Nanobody design against an Elusimicrobiota metallopeptidase

The binder covered a surface made of a short strand, the loop leading into it and parts of several nearby helices. The target was a metallopeptidase family protein from an Elusimicrobiota bacterium, possibly a single domain of it, and the binder was a 125-residue nanobody. All structures and binding outcomes here were computed, and none was measured.

Target sequence: MDMNQFEKIIEEAFNRIPRKFKKILEKENIRLLPRESVPAAVKDKFKNSIVFGVFIGVPHNKRSIFNIQSEPTRIELYKESFVMAFTEQEEMETQIIKTVIHEIGHYFGFSEDELRNYLV

Starting nanobody: QVQLVETGGGLVQTGGSLRLSCKASGRTFSTYNMGWFRQAPGKERDFVAKISARDGSTTYADSVKGRFTISRDNASNMVYLLMNNLKPEDTAVYYCAAYKEDKDSGSPGQWDIYWGQGTQVTVSS

The predicted pose of the binder on its target:
Amino acid sequence: MDMNQFEKIIEEAFNRIPRKFKKILEKENIRLLPRESVPAAVKDKFKNSIVFGVFIGVPHNKRSIFNIQSEPTRIELYKESFVMAFTEQEEMETQIIKTVIHEIGHYFGFSEDELRNYLV
Amino acid sequence: QVQLVETGGGLVQTGGSLRLSCKASGRTFSTYNMGWFRQAPGKERDFVAKISARDGSTTYADSVKGRFTISRDNASNMVYLLMNNLKPEDTAVYYCAAYKEDKDSGSPGQWDIYWGQGTQVTVSS
């Protein structure tokens, strides 16, 4: 699977995200950014994990007018990790959706039980 | 917990072959996806091959396709990596890995992975 295919799967997965979360992403200008591989810093931080995605940025409830933002708020998704974990596109798309909803949920302080209600 | 021990590494000339073995101990081996990863000096740990717990399907990194074969024997709790036509660029520490979806975790953004200690493979020119 190449990056063009991965990007298309992410686009399709974004279309399946519940409308509530889509509105959050658009309103807050949070981007879904596909990457080929897991960055070294992420691998070092999570060396005992397969990391499908990360949230990068200041959490919504911890924003302050006195913070100087150095990086855009974003969710990164790592093709390497999905390829390692899955061979079937449907399972991969399901995991992509789970990953995005999980990162959005923690950004806004949703509980794991609340997040579970949005996953099939 | 799953404990993993790799064997079979060593020094081999370009074009040669090695077979790595990984013995898994602990809980049910057959439920884990098994994989091989490698780390060359000064580089990140990279995926090499995996074999699915569900159906035994395999996936390979492009750099090793057609040269390496992963296999598993659930009866003996063994995973193998047959490496043929070895190249100097294959020189690395090779790690066995075990992982599966953690359905009880509240953290679907990542899965736990268990690593072996690694075995050195050196391919001389």

Residues are numbered sequentially along each chain, without an antibody numbering scheme. At the start, the binder's CDR3 loop lay along target N48 to F52 and reached the helix bearing Q95, K98 and H102, while CDR2 and the framework met target M84 and E91. Each round changed the baseline, meaning the best design so far, and was compared with it.

Round 1. Y99L and S105R changed CDR3. Y99 had rested against target I50 and hydrogen-bonded to the backbone of target M84, while S105 only grazed target R116. The variant was predicted to bind far more weakly than the baseline and was dropped. It could not be placed reliably on the target. Leucine cannot make tyrosine's hydrogen bond, and the new arginine may have repelled R116, so either change could have been responsible.

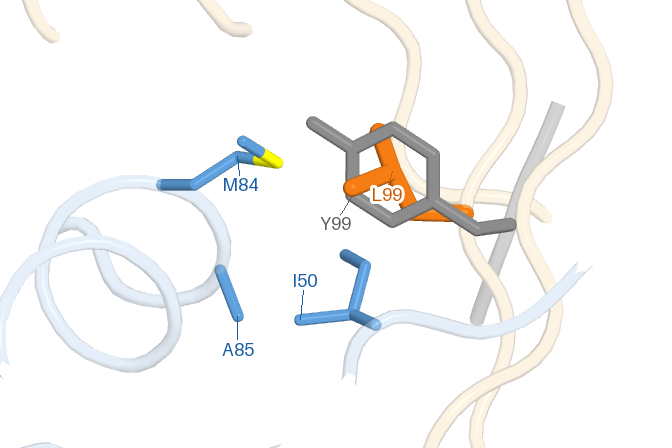
Y99L near target I50, M84 and A85, with the old side chain gray, the new one orange and target residues blue. These views use one predicted model apiece and draw its polar contacts as dashes; some don't hold up in repeat predictions, and the text doesn't count them.

Round 2. Y99S alone put a small hydroxyl side chain in place of the tyrosine that spanned target I50 and M84. Predicted affinity turned out far lower, and the baseline stayed. No dependable binding pose emerged. Serine probably could neither cover I50 nor reach the M84 backbone, which suggests that a hydroxyl needs the ring to position it.

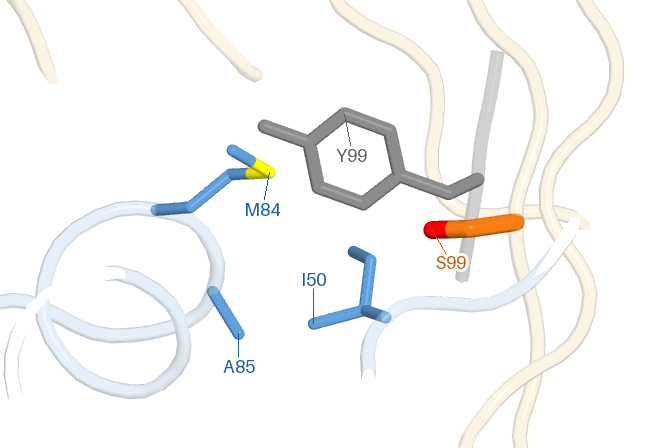
Y99S with target I50, M84 and A85.

Round 3. G109F and W111I changed two CDR3 residues whose backbones paired with target F52 and I50, respectively. The tryptophan also lay against target F52, A85 and F86. Computed affinity stood about level with the baseline, which was retained. Both backbone pairings survived, F109 leaned on target H102, and I111 touched target I50 and F52. Binder Q110 gained a hydrogen bond to target S49, while binder E101 lost its salt bridge to target K98 and sat near the like-charged target E91. Gains and losses may have cancelled.

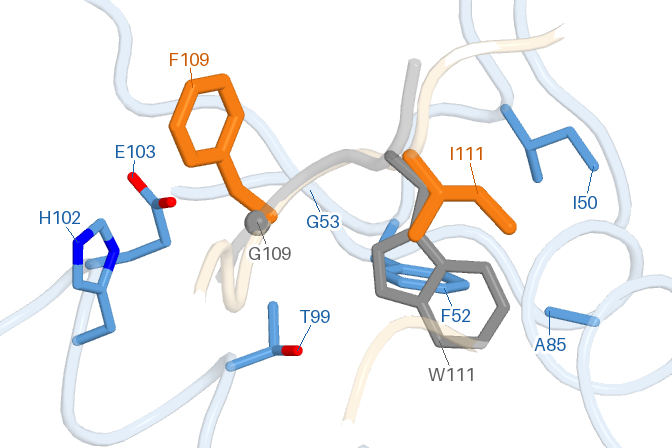
W111I and G109F with target I50, F52, A85 and H102.

Round 4. Y99K and S107T replaced the tyrosine contacting target I50 and M84 and a CDR3 serine that brushed target H102. With these swapped in, the nanobody ended up a far weaker binder in the prediction, and neither was kept. Its position on the target was uncertain. Lysine has length but lacks a flat ring, and its charge probably suited I50 poorly, although S107T may have contributed.

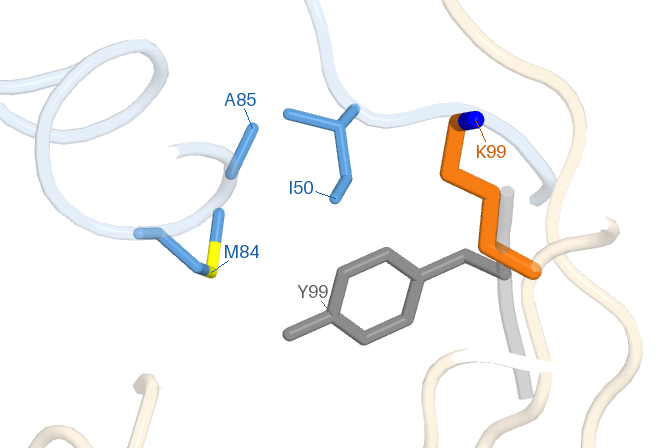
Y99K with target I50, M84 and A85.

Round 5. Y99R was combined with G109L, altering the contact with target I50 and M84 and the glycine paired with target F52. This variant was modelled to underperform the baseline by a wide margin and was set aside. It had no reliable pose. Since position 109 had accepted phenylalanine in round 3, the loss of tyrosine was the likelier cause.

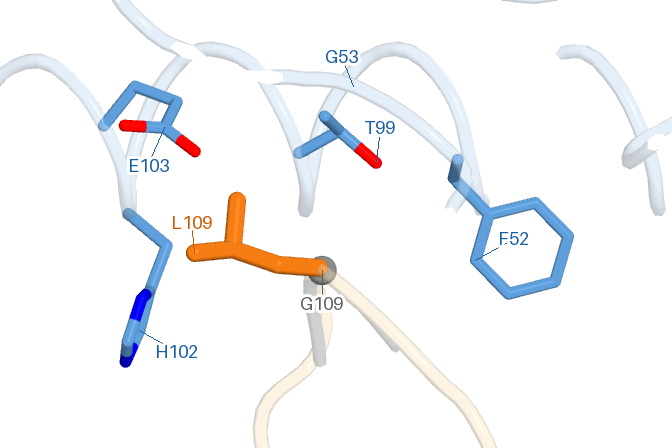
G109L with target F52, T99, H102 and E103.

Round 6. S105W enlarged the serine at the edge of target R116, and W111Y replaced the tryptophan lying against target F52, A85 and F86. With both installed, the binder was expected to be far inferior, so the baseline held. No convincing complex was obtained. Tyrosine may have brought a hydroxyl into a nonpolar patch, or the new tryptophan may have crowded the loop.

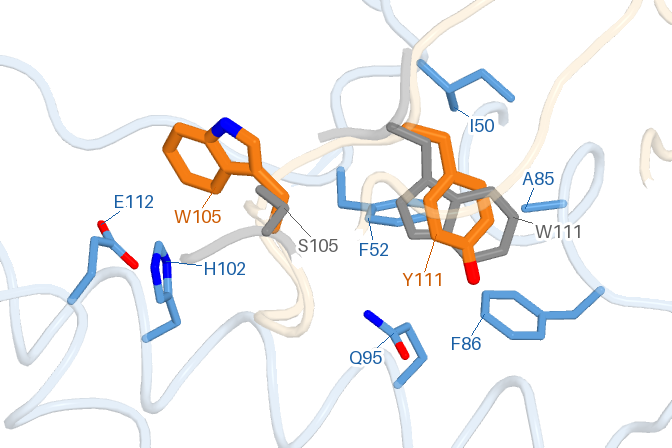
W111Y and S105W with target I50, F52, F86 and H102.

Round 7. E101W and P108Q changed CDR3 where it faced a target helix. E101 had formed a salt bridge with target K98, and P108 had nestled against target K98 and H102, its backbone hydrogen-bonded to target Q95. The variant was predicted to bind much more weakly and was discarded. It settled into no clear pose. Losing a charge pair together with proline's rigidity may have unsettled this side of the loop.

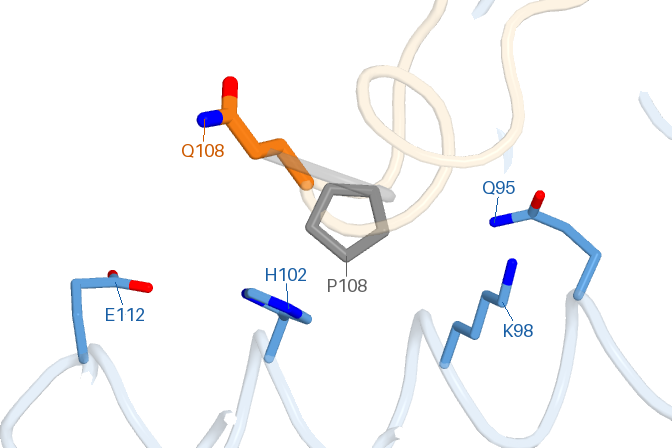
P108Q with target Q95, K98 and H102.

Round 8. Y99D and E101D put aspartate in place of the tyrosine at target I50 and M84 and the glutamate paired with target K98. Computed affinity came out far lower, leaving the baseline in place. The binding arrangement could not be determined. A short, charged side chain was probably a poor substitute for the ring beside I50, and the shorter acid at 101 may have added to the loss.

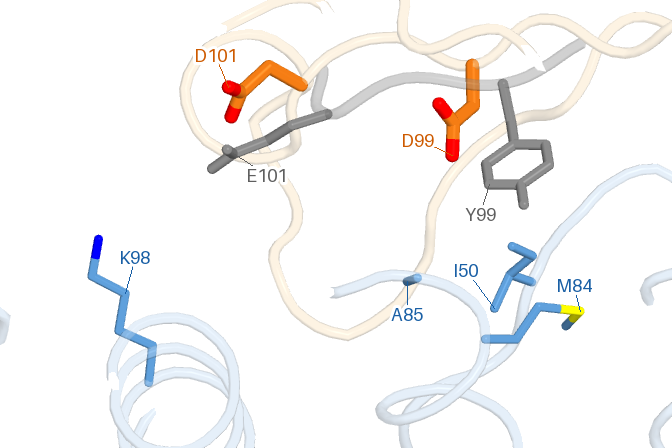
Y99D and E101D with target I50, M84, A85 and K98.

Round 9. S57G removed a CDR2 side chain that skimmed target T87, and G109S added one to the glycine paired with target F52. Predicted affinity stood above that of the baseline, and both changes were carried forward. S109 kept the backbone pairing and added hydrogen bonds to target H102 and E103. G57 still only skimmed T87, but binder K50 now touched target F86 and hydrogen-bonded to T87. A small hydroxyl plausibly suited the polar H102/E103 pair, though either change could have helped.

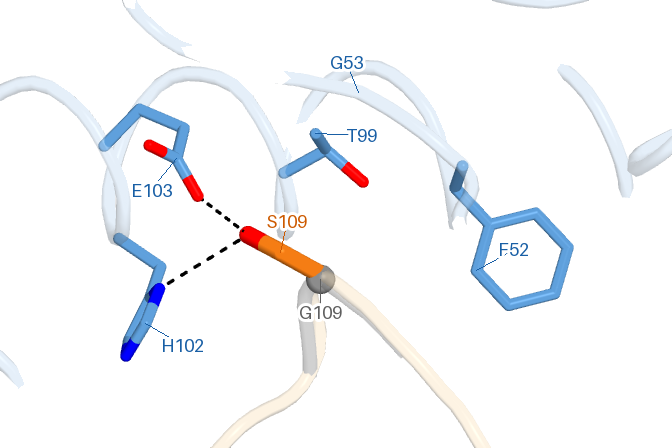
G109S with target F52, H102 and E103.

Round 10. S107Y enlarged the serine that brushed target H102, and Q110E charged a CDR3 glutamine lying against target F46, S49 and V51. The result was a much weaker binder by prediction, and it was not kept. No trustworthy pose was found. An acid beside largely nonpolar residues could have been costly, as could a bulky ring at 107.

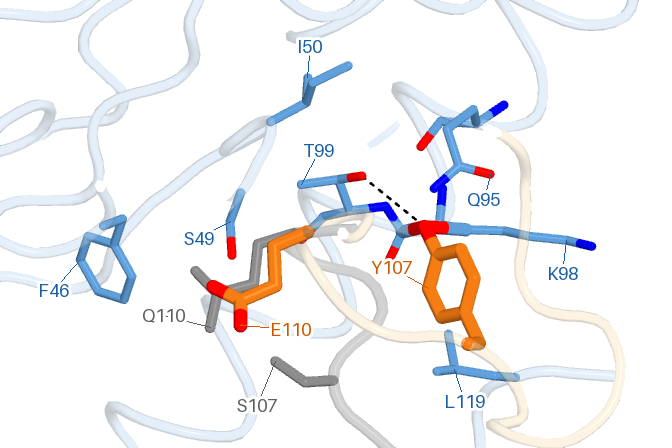
Q110E and S107Y with target F46, S49, Q95 and K98.

Round 11. P108V alone replaced the proline that touched target H102 and made a backbone hydrogen bond to target Q95. The variant was computed to fall far short of the baseline and was dropped. Valine kept both contacts and also touched target K98. Elsewhere, binder K50 lost its hydrogen bond to target T87, E101 its salt bridge to target K98, and Q110 its contact with target F46. Proline's value therefore probably lay in holding the loop's shape.

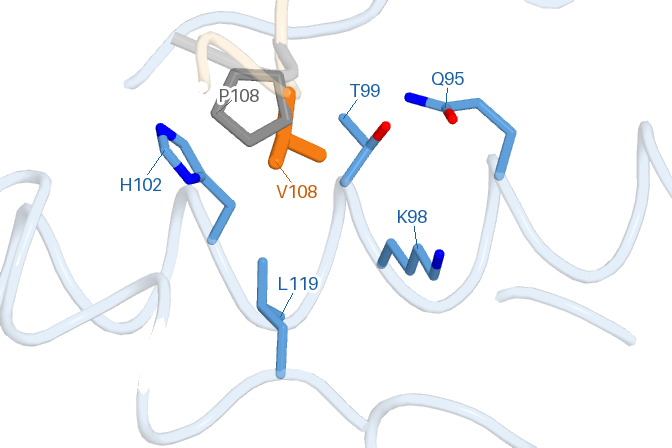
P108V with target Q95, K98 and H102.

Round 12. S107T and S109T each added a methyl group. S107 had lightly touched target H102, and S109 had hydrogen-bonded to target H102 and E103. With these installed, the binder was predicted to be inferior, and both serines stayed. T109 kept its bonds to target F52 and E103 and pressed against target T99 and H102, but lost the H102 hydrogen bond. T107 made no lasting contact, and binder Q110 left target F46. The branched side chains may have shifted the loop.

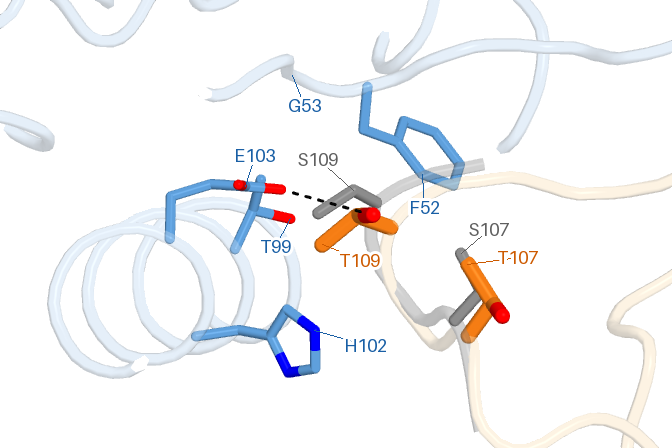
S109T and S107T with target F52, T99, H102 and E103.

Round 13. K50P replaced a CDR2 lysine that lay against target M84 and F86 and hydrogen-bonded to target T87. The variant was predicted to bind more tightly and became the baseline. P50 rested against T87, binder F47 gained contact with target V83, and binder T59 with T87, while Q110 lost touch with target S49. A compact, uncharged residue probably let this face of the nanobody settle closer, outweighing the lost hydrogen bond.

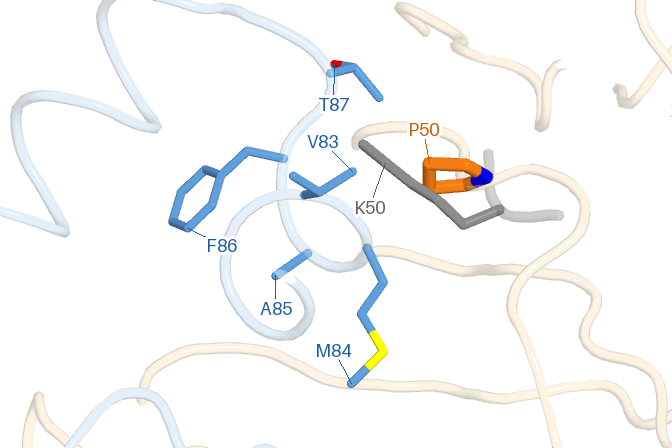
K50P with target V83, M84, F86 and T87.

Round 14. S109E replaced the serine that paired with target F52 and, in this baseline, hydrogen-bonded to target E103. Modelled affinity turned out lower, so serine was retained. E109 kept the F52 pairing and added hydrogen bonds to target H102, H106 and the G53 backbone, and binder Q110 regained target S49. However, the new carboxylate sat close to that of E103, and repulsion likely outweighed the extra bonds.

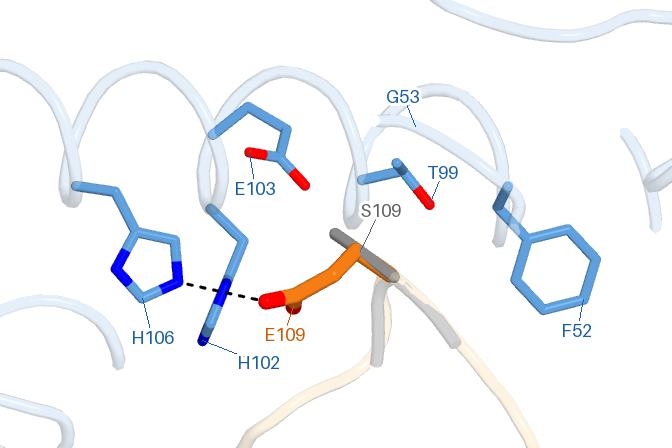
S109E with target G53, H102, E103 and H106.

Round 15. R54K changed the CDR2 arginine that formed a salt bridge with target E91, and Q110R changed the glutamine touching target V51. Predicted affinity stood roughly level with the baseline, and neither change was adopted. K54 preserved the salt bridge, and R110 spread across target F46, S49 and V51, but binder E101 lost its bridge to target K98. The wider contact may have offset that loss.

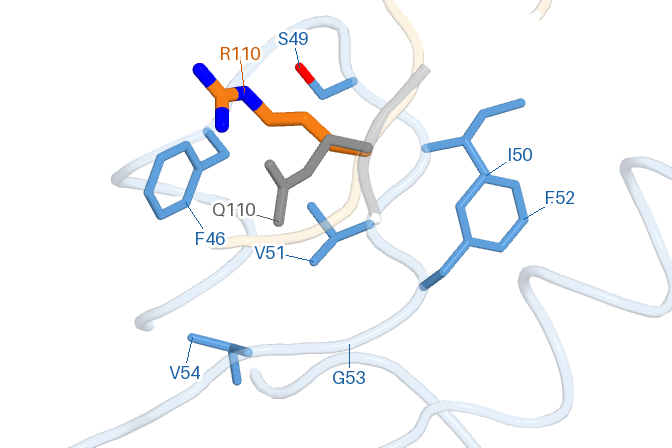
Q110R with target F46, S49 and V51.

Round 16. D104S changed a CDR3 residue with no stable target contact, and S109G removed the hydroxyl bonded to target E103. The nanobody ended up a far weaker binder in the model, and the baseline stood. G109 paired with the backbone of target F52 and G53, and binder Q110 regained target S49, but the E103 hydrogen bond and the bridge from binder E101 to target K98 were gone. This fitted a useful role for serine, although D104 may also have supported the loop.

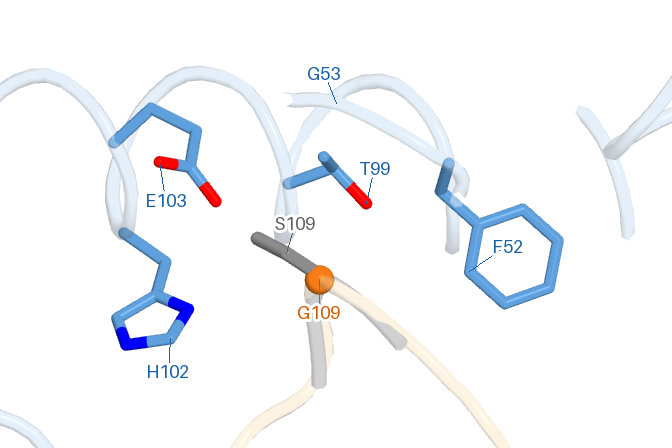
S109G with target F52, G53 and E103.

Round 17. T28S in CDR1 and D55N in CDR2 changed residues that had no persistent contact with the target. This variant was predicted to outperform the baseline, and both changes were kept. N55 formed a hydrogen bond to target E88, while S28 still made no steady contact. An amide can donate a hydrogen bond to a glutamate that aspartate would repel, making D55N the likelier contributor, though it was not tested alone.

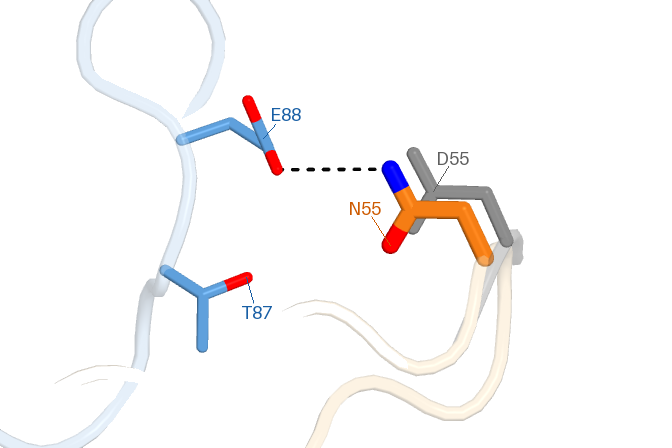
D55N with target T87 and E88.

Round 18. T58A trimmed a CDR2 threonine at the fringe of target T87, and W111G removed the ring lying against target F52 and F86. With both installed, the binder was expected to be far inferior, and they were not kept. The modelling gave no credible pose. Glycine probably left the nonpolar patch uncovered and loosened the backbone paired with target I50, though T58A may have contributed.

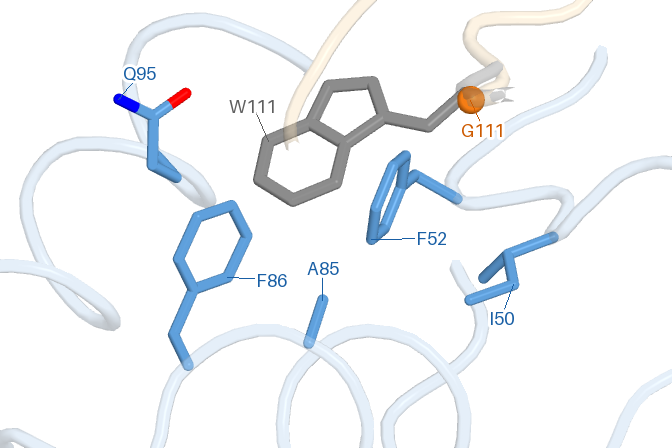
W111G with target I50, F52 and F86.

The best design overall came from round 17 and carried T28S, K50P, D55N, S57G and G109S. It was predicted to bind far better than the starting nanobody, with a confidently modelled interface.

Final nanobody: QVQLVETGGGLVQTGGSLRLSCKASGRSFSTYNMGWFRQAPGKERDFVAPISARNGGTTYADSVKGRFTISRDNASNMVYLLMNNLKPEDTAVYYCAAYKEDKDSGSPSQWDIYWGQGTQVTVSS

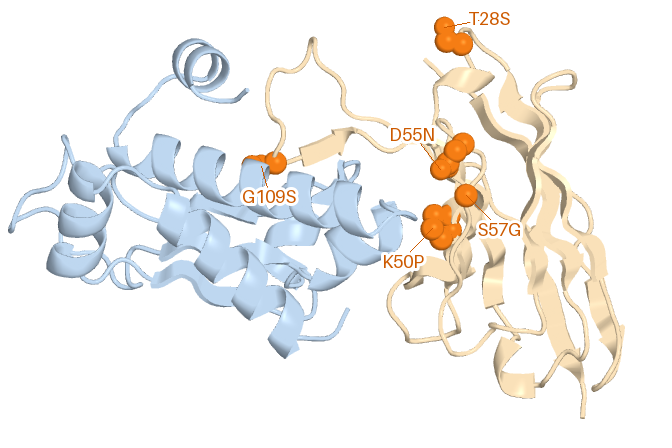
The final complex, with the target pale blue, the binder pale orange and side chains that differ from the start as orange spheres.

Against this target, the predictions favored a CDR3 whose backbone at 109, 111 and 113 paired with target F52, I50 and N48. They favored tyrosine at binder position 99, bridging target I50 and M84, and proline at 108, probably to shape the loop. Position 111 appeared to need a sizeable nonpolar side chain against target F52: tryptophan served, and isoleucine was tolerated alongside G109F. At 109, the best designs offered a small, neutral hydroxyl to target H102 and E103.

Outside CDR3, the predictions favored a compact proline at 50 near target M84 and T87, flanked by binder F37, F47 and T59. The best design also placed a positive charge at 54 for target E91 and a neutral hydrogen-bond donor at 55 for target E88. The salt bridge from binder E101 to target K98 was present too, although two variants lost it with little predicted cost.

The predictions argued against replacing Y99 or P108 and against placing an acid beside target E103. Less certainly, since the changes came in pairs, they disfavored glycine or tyrosine at 111, an acid at 110, and bulky residues at 105 or 107.